Client: My target is an NAD-dependent epimerase/dehydratase family protein from Bacillus bingmayongensis: MDYVILRYSNVYGPRQTVNGEGRVISIFINHVIQKEQSVIYGDGLQTRDFIYVDDVASANLQALKYNGSGTFNISSSIRTSINEVFSMIQSIGKQNISPIYQPAKDGDLKESLLCNKKSIQKLDWQPIYSLEKGLANTYDYYLKQKDSILPSGKEPTSVLK

The starting design is a 79-residue minibinder: MRKIKIIIEFIDDDDDDDDTERVVLEIYFDGPVEEAVAIKLAIKELKKALKENKNLSPEMKKLLKILIEYYKEELEKKQ

Backbone model:
Amino acid sequence: MDYVILRYSNVYGPRQTVNGEGRVISIFINHVIQKEQSVIYGDGLQTRDFIYVDDVASANLQALKYNGSGTFNISSSIRTSINEVFSMIQSIGKQNISPIYQPAKDGDLKESLLCNKKSIQKLDWQPIYSLEKGLANTYDYYLKQKDSILPSGKEPTSVLK
Amino acid sequence: MRKIKIIIEFIDDDDDDDDTERVVLEIYFDGPVEEAVAIKLAIKELKKALKENKNLSPEMKKLLKILIEYYKEELEKKQ
């Protein structure tokens, strides 16, 4: 019996995110849309490996076609600081509201990075969404959702489709 | 006949409590798999995982639902 193990880095994208740090993207986007100030825990220099949800979905399809067994990291293999993510989202939303810095939460990782070389070489897969493109798509989703579904501007509370 | 076991792992990056959440998708097929068939199988197993795993974290439930919607959209593109 063949088995394929997929390990995701911090998944983000339209509708919602996975992993603790993925939630920060939706929170920042919602705050920018609502013209609210964001909180950054720690100095914001901590880094994460953000992978766009469409790239994760394509990797799952490639895993179904893979002939053999293995463990594969589904990641961008790019370090991005929380400060960089915030700045990109502010730029996308054309806003310039400084964040508030709070003490780091216990247990927060300084760095999270997964090497994707094996996945690219063996799964006939590669990430095709830059963080800029993925954040823009995610922002547009939440902006449209605010206009049609969520007047409060918080995280979407609609029934999942 | 070929059986594929896809294990989706969360790496918990909160405290040092070593929790890793796994969702196991077991997919059975015979012979080469056309992309549309692979998409239909993925949807079926994702829905099964949502139905059968009562203790999924909110984050994993959201991911599985996002993947289902992504795959439904991809299937519509292929007719």

Where does it sit?

Consultant: Its first strand pairs with the target strand around Val4 and Leu6. Its helices rest against a helical surface of the target that includes Ala57, Asn60, Leu61 and Leu64. All structures and outcomes here are computed predictions, not measurements. Each step makes substitutions in the template, meaning the best design so far, and is compared with it.

Client: Tighter or looser binding after Arg2Ser/Glu73Asp?

Consultant: Neither, really, as predicted. On the binder's first strand, Arg2 forms a salt bridge with target Asp2, hydrogen-bonds to the Tyr66 backbone and touches Asn67. Serine loses all this, so those contacts seem dispensable. Binder position 73, in the second helix, has no lasting contact either way. The template stays.

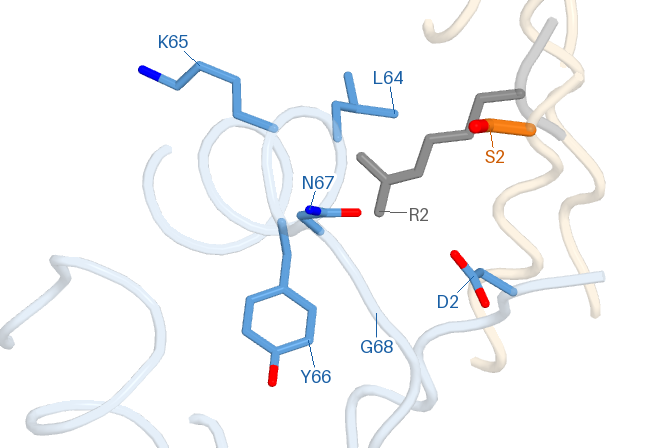
Arg2Ser is shown with the old side chain gray, the new one orange and target residues, including Asp2, Tyr66 and Asn67, blue. Throughout, dashed lines are the polar contacts of just the one model drawn; only those that persist from model to model count as bonds in the text.

Client: Could you estimate whether Ile6Asn/Glu35Pro strengthens, weakens or preserves binding?

Consultant: Weakens it greatly, by this estimate, and the binder cannot be reliably placed. Its Ile6 nestles against target Leu6, Ala63 and Leu64, while its Glu35 only grazes Leu61 and Lys65. Asparagine may be too polar for that greasy patch, and proline may disturb the first helix, but this step cannot separate them.

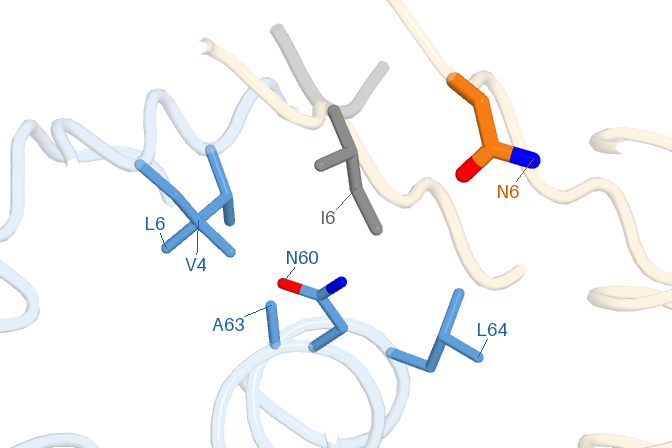
Ile6Asn is overlaid on the earlier pose, beside target Leu6, Ala63 and Leu64.

Client: What verdict would you give Leu67Arg?

Consultant: Unfavourable; predicted binding falls sharply, and no dependable arrangement emerges. Leu67, in the binder's second helix, lies against target Ala57. That small nonpolar surface probably offers a long, charged side chain no compensation for leaving water.

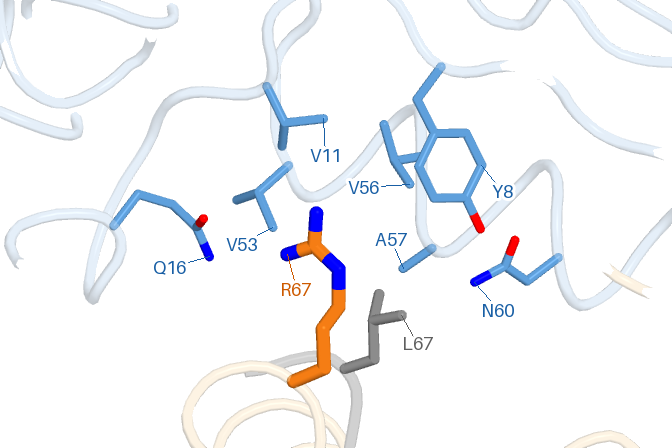
Leu67Arg appears with target Val53, Val56, Ala57 and Asn60.

Client: Tighter or looser with Lys5Pro/Leu67Lys?

Consultant: Much looser, the prediction says, with the binder's placement uncertain. Binder Lys5 touches target Tyr3 and pairs backbones with Val4. Proline lacks the amide hydrogen used in strand pairing, and lysine at 67 puts charge where leucine meets target Ala57. Either could be responsible.

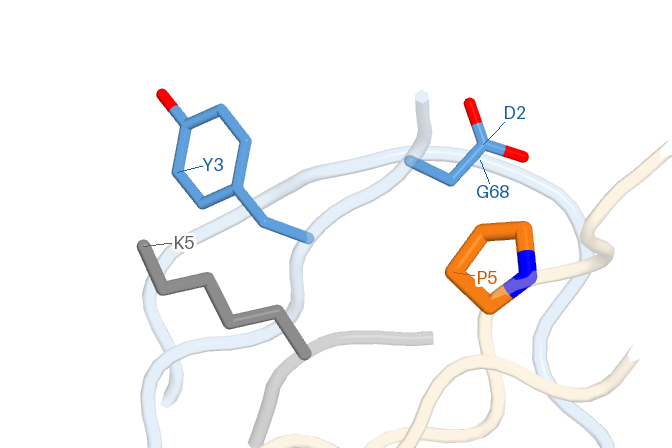
Lys5Pro is overlaid on the earlier pose, near target Asp2 and Tyr3.

Client: What is your best estimate for Leu67Asp?

Consultant: It weakens binding, by this estimate. The template's contact with target Ala57 gives way to a complex too uncertain to interpret. Since both signs of charge fare poorly, I infer that this position prefers a hydrophobic side chain.

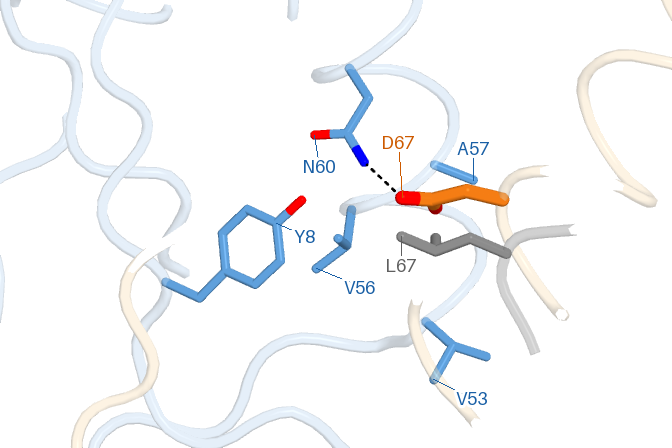
Leu67Asp is drawn with target Val56, Ala57 and Asn60.

Client: Your verdict on Asp14Tyr?

Consultant: Neutral; predicted binding is flat. Asp14, in a binder loop, lies near the similarly charged target Asp108. Tyrosine removes that pairing but only brushes target Val24, Asp108 and Leu109. Perhaps the loop is too loosely engaged for this to matter. The starting design remains the template.

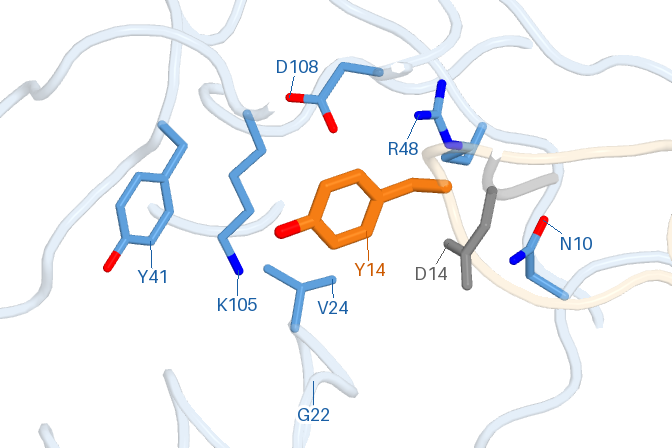
Asp14Tyr is shown near target Val24 and Asp108, with the old binder overlaid on the new pose.

Client: Tighter or looser after Ala42Leu?

Consultant: Much tighter, as modelled. In the binder's first helix, Ala42 scarcely reaches target Leu64, whereas leucine fits against Asn60, Leu61 and Leu64. It probably fills space that alanine leaves empty, burying more nonpolar surface. The first strand also gains contacts: binder Arg2 hydrogen-bonds to the target's Leu64 backbone, and binder Ile4 meets target Asp2 and Val4. This becomes the template.

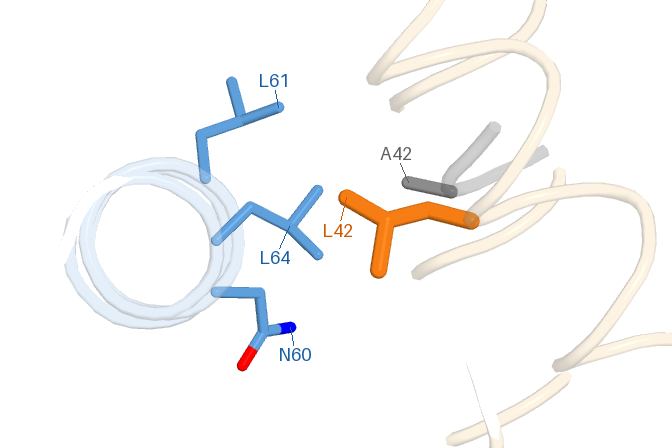
Ala42Leu is shown with target Asn60, Leu61 and Leu64.

Client: Does Ile8Leu strengthen, weaken or preserve binding?

Consultant: Preserves it, by this estimate. This first-strand position keeps its contact with target Tyr8 and adds Leu6. Two hydrophobic residues of equal size seem to serve equally well, so the template keeps isoleucine.

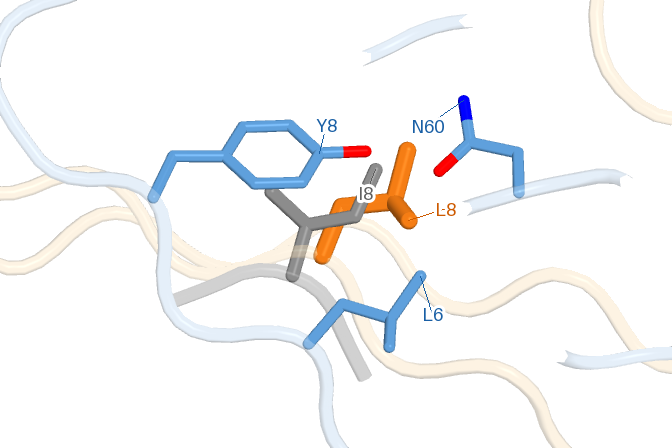
Ile8Leu appears beside target Leu6, Tyr8 and Asn60.

Client: How would you judge Lys5Trp?

Consultant: Neutral; computed binding holds level. Like lysine, tryptophan touches target Met1 and Tyr3 and pairs backbones with Asp2 and Val4, which may matter more than side-chain identity. Binder Lys62 gains contact with target Gln16, while binder Lys3 loses its backbone bond to Asp2. The substitution is not kept.

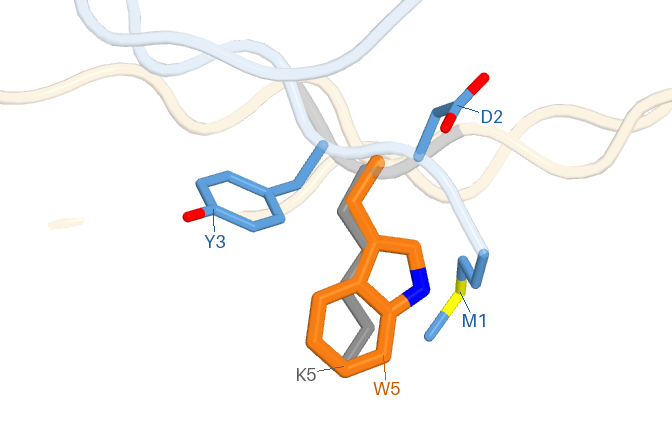
Lys5Trp is drawn with target Met1, Asp2 and Tyr3.

Client: Is binding tighter or looser with Phe10Trp?

Consultant: Neither, really, in the prediction. Phe10 ends the binder's first strand and touches target Arg23. Tryptophan also reaches target Tyr8 and hydrogen-bonds to the Ser9 backbone. Binder Asp12 gains a salt bridge to target Arg23, and binder Asp13 meets Arg48. The extra contacts bring no evident benefit, and the template stands.

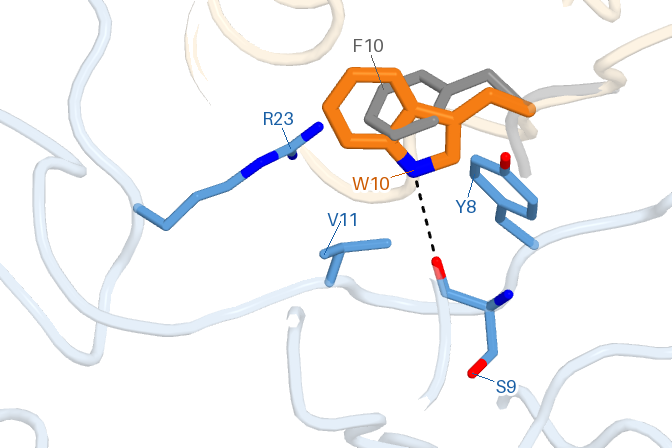
Phe10Trp is shown with target Tyr8, Ser9 and Arg23.

Client: What do you estimate Lys5Thr/Tyr71Leu does to binding?

Consultant: Weakens it, by this estimate. Tyr71, in the binder's second helix, touches target Ala57 and hydrogen-bonds to its backbone and to Asn60. Leucine, lacking the hydroxyl, simply leans on target Leu61. Binder Thr5 keeps the strand pairing but loses target Met1, and binder residues 2 to 4 shed contacts too. New links to target Lys65 and Val56 do not compensate. I suspect the lost tyrosine bonds, though neither substitution is isolated.

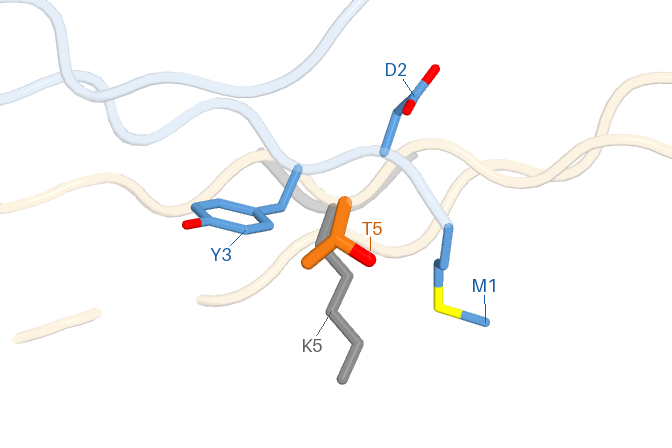
Lys5Thr appears with target Met1, Asp2 and Tyr3.

Client: What verdict does Asp13Asn get?

Consultant: Neutral; expected binding is flat. This binder loop residue skims target Arg48, Gly107 and Leu109 as aspartate, and Leu109 and Lys161 as asparagine. With such faint contact, its charge seems unimportant. The template is unchanged.

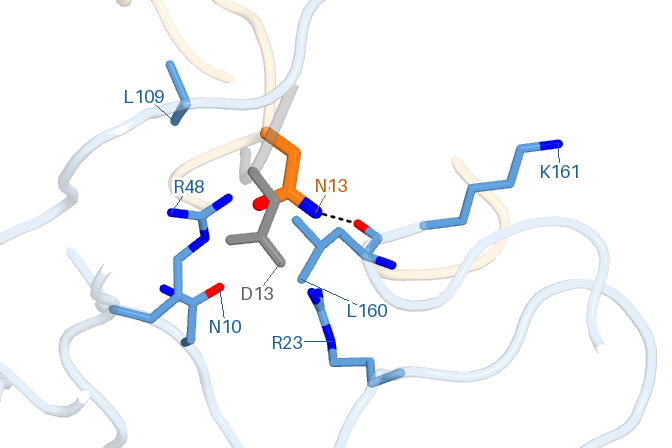
Asp13Asn is drawn with target Arg48, Leu109 and Lys161.

Client: Tighter or looser after Glu26Lys?

Consultant: Far looser, as predicted. Glu26, on the binder's second strand, hardly reaches target Met1. Lysine contacts target Ile5, and the binder sits in a different pose. The charge reversal may favour another arrangement, but the contacts do not explain so large a loss.

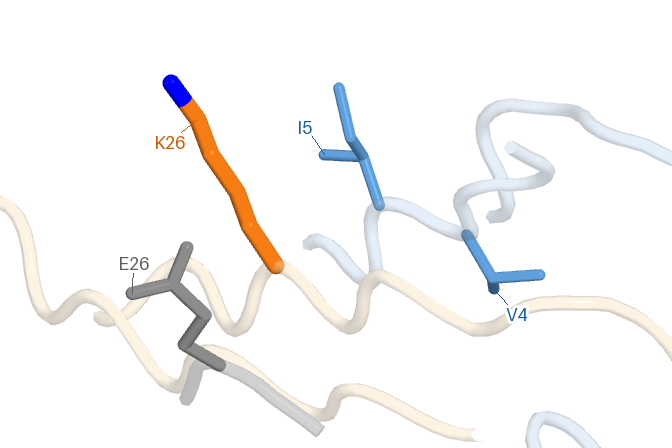
Glu26Lys is shown near target Val4 and Ile5, with the old binder overlaid on the new pose.

Client: Would Phe29Trp strengthen, weaken or preserve binding?

Consultant: Weaken it, by this estimate. Either ring on the second strand touches target Leu64. With tryptophan, however, binder Arg2 loses its bond to that residue's backbone, and binder Ile4 loses target Asp2. The bulkier ring may nudge the neighbouring strand.

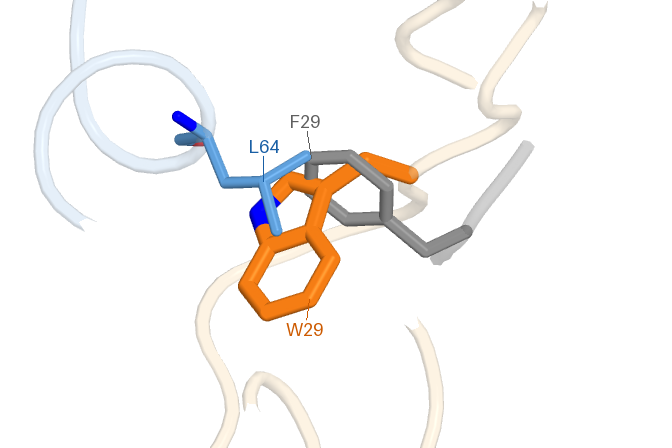
Phe29Trp appears beside target Leu64.

Client: And your verdict on Ile6Arg/Glu73Ser?

Consultant: Unfavourable; predicted binding goes down. Arginine gives up target Leu6 and Ala63, touching Val4 and Leu64 and bonding to the Tyr66 and Gly68 backbones. Serine loses the salt bridge that binder Glu73 makes to target Arg15 in this template. The binder shifts, gaining salt bridges to target Arg23 and Lys65 while its own Arg2 loses its polar links. Position 6 again seems to prefer a hydrophobic residue, though it is not changed alone.

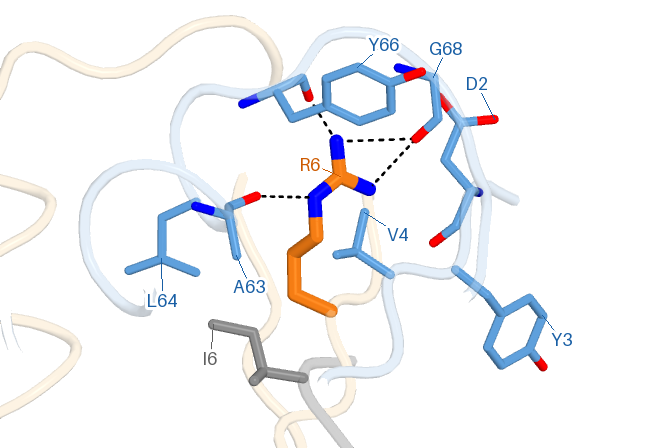
Ile6Arg is drawn with target Val4, Leu64, Tyr66 and Gly68.

Client: Tighter or looser with Leu42Ile/Leu67Gln?

Consultant: Much looser, as computed. Isoleucine keeps target Leu61 and Leu64 but misses Asn60. Glutamine trades contact with target Ala57 for a hydrogen bond to Asn60, and binder Ile4 loses target Asp2. This fits the poor showing of other polar residues at 67, although isoleucine's different branching could contribute.

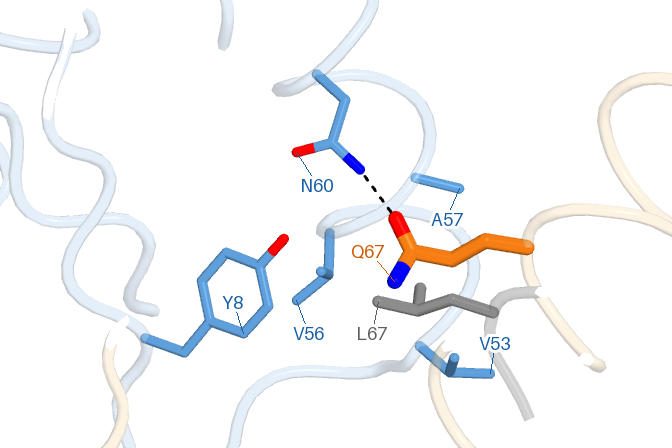
Leu67Gln is shown with target Val56, Ala57 and Asn60.

Client: Could you estimate the effect of Glu69Thr?

Consultant: It preserves binding, by this estimate. On the second helix, threonine settles against target Arg15, which glutamate only grazes. Binder Lys62 picks up target Gln16, while binder Arg2 loses its bond to the Leu64 backbone. These small changes may cancel, and the template stays.

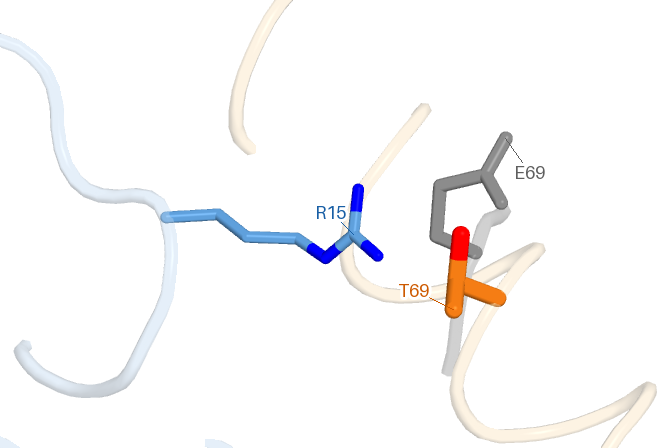
Glu69Thr appears beside target Arg15.

Client: What verdict would you give Ile4Leu/Lys62Glu?

Consultant: Favourable; predicted binding goes up. On the first strand, leucine keeps target Asp2 and Leu64 and exchanges Val4 for Tyr3. On the second helix, lysine touches target Glu21 and bonds to its backbone, whereas glutamate lies against Gln16 and Thr17, hydrogen-bonding to the threonine's side chain and backbone. A hydrogen-bond acceptor may suit that target loop, but neither substitution can take sole credit. Both enter the template.

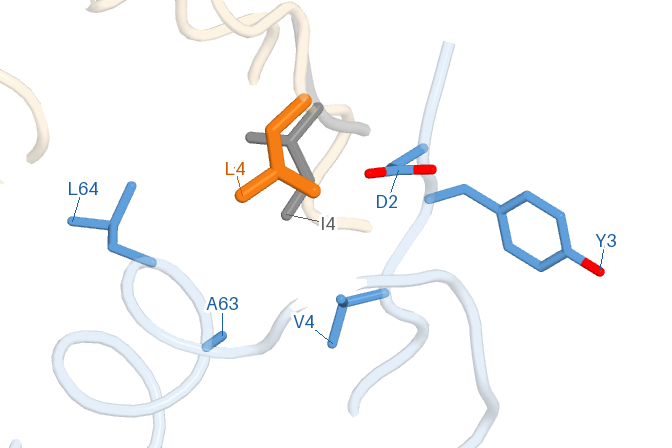
Ile4Leu is drawn with target Asp2, Tyr3, Val4 and Leu64.

Client: Which design comes out best overall?

Consultant: The one carrying Ile4Leu/Ala42Leu/Lys62Glu, with a confidently modelled interface and far better predicted binding than the start: MRKLKIIIEFIDDDDDDDDTERVVLEIYFDGPVEEAVAIKLLIKELKKALKENKNLSPEMKELLKILIEYYKEELEKKQ

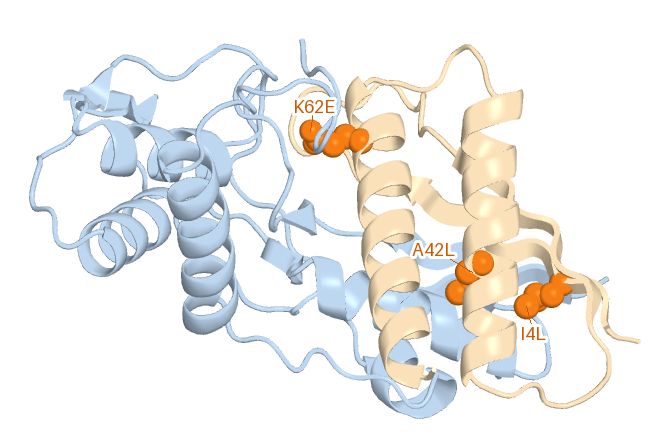
The whole final complex shows the target pale blue, the binder pale orange and the Ile4Leu/Ala42Leu/Lys62Glu side chains as orange spheres.

Client: So what does this target want from a binder?

Consultant: The predictions favour a strand whose backbone pairs along target Asp2 to Tyr8, together with hydrophobic cover over target Ala57, Leu61 and Leu64. The clearest side-chain preferences are for leucine at binder position 42, which reaches much more of the target helix than alanine, and leucine at 67, against target Ala57.

Paired substitutions give more tentative support to binder Ile6 for nonpolar packing, Tyr71 for a ring that also hydrogen-bonds, and Leu4 together with Glu62, which reaches target Thr17. Binder positions 2, 8, 10, 13, 14 and 69 tolerate the replacements tried without gaining from them, as 5 does tryptophan.

The predictions argue against charge at binder position 67, lysine at 26 and tryptophan at 29, and probably against polar residues at 6 or 67 and proline in the pairing strand. They favour filling the space beside the target helix with a well-fitting nonpolar side chain while keeping the strand pairing intact.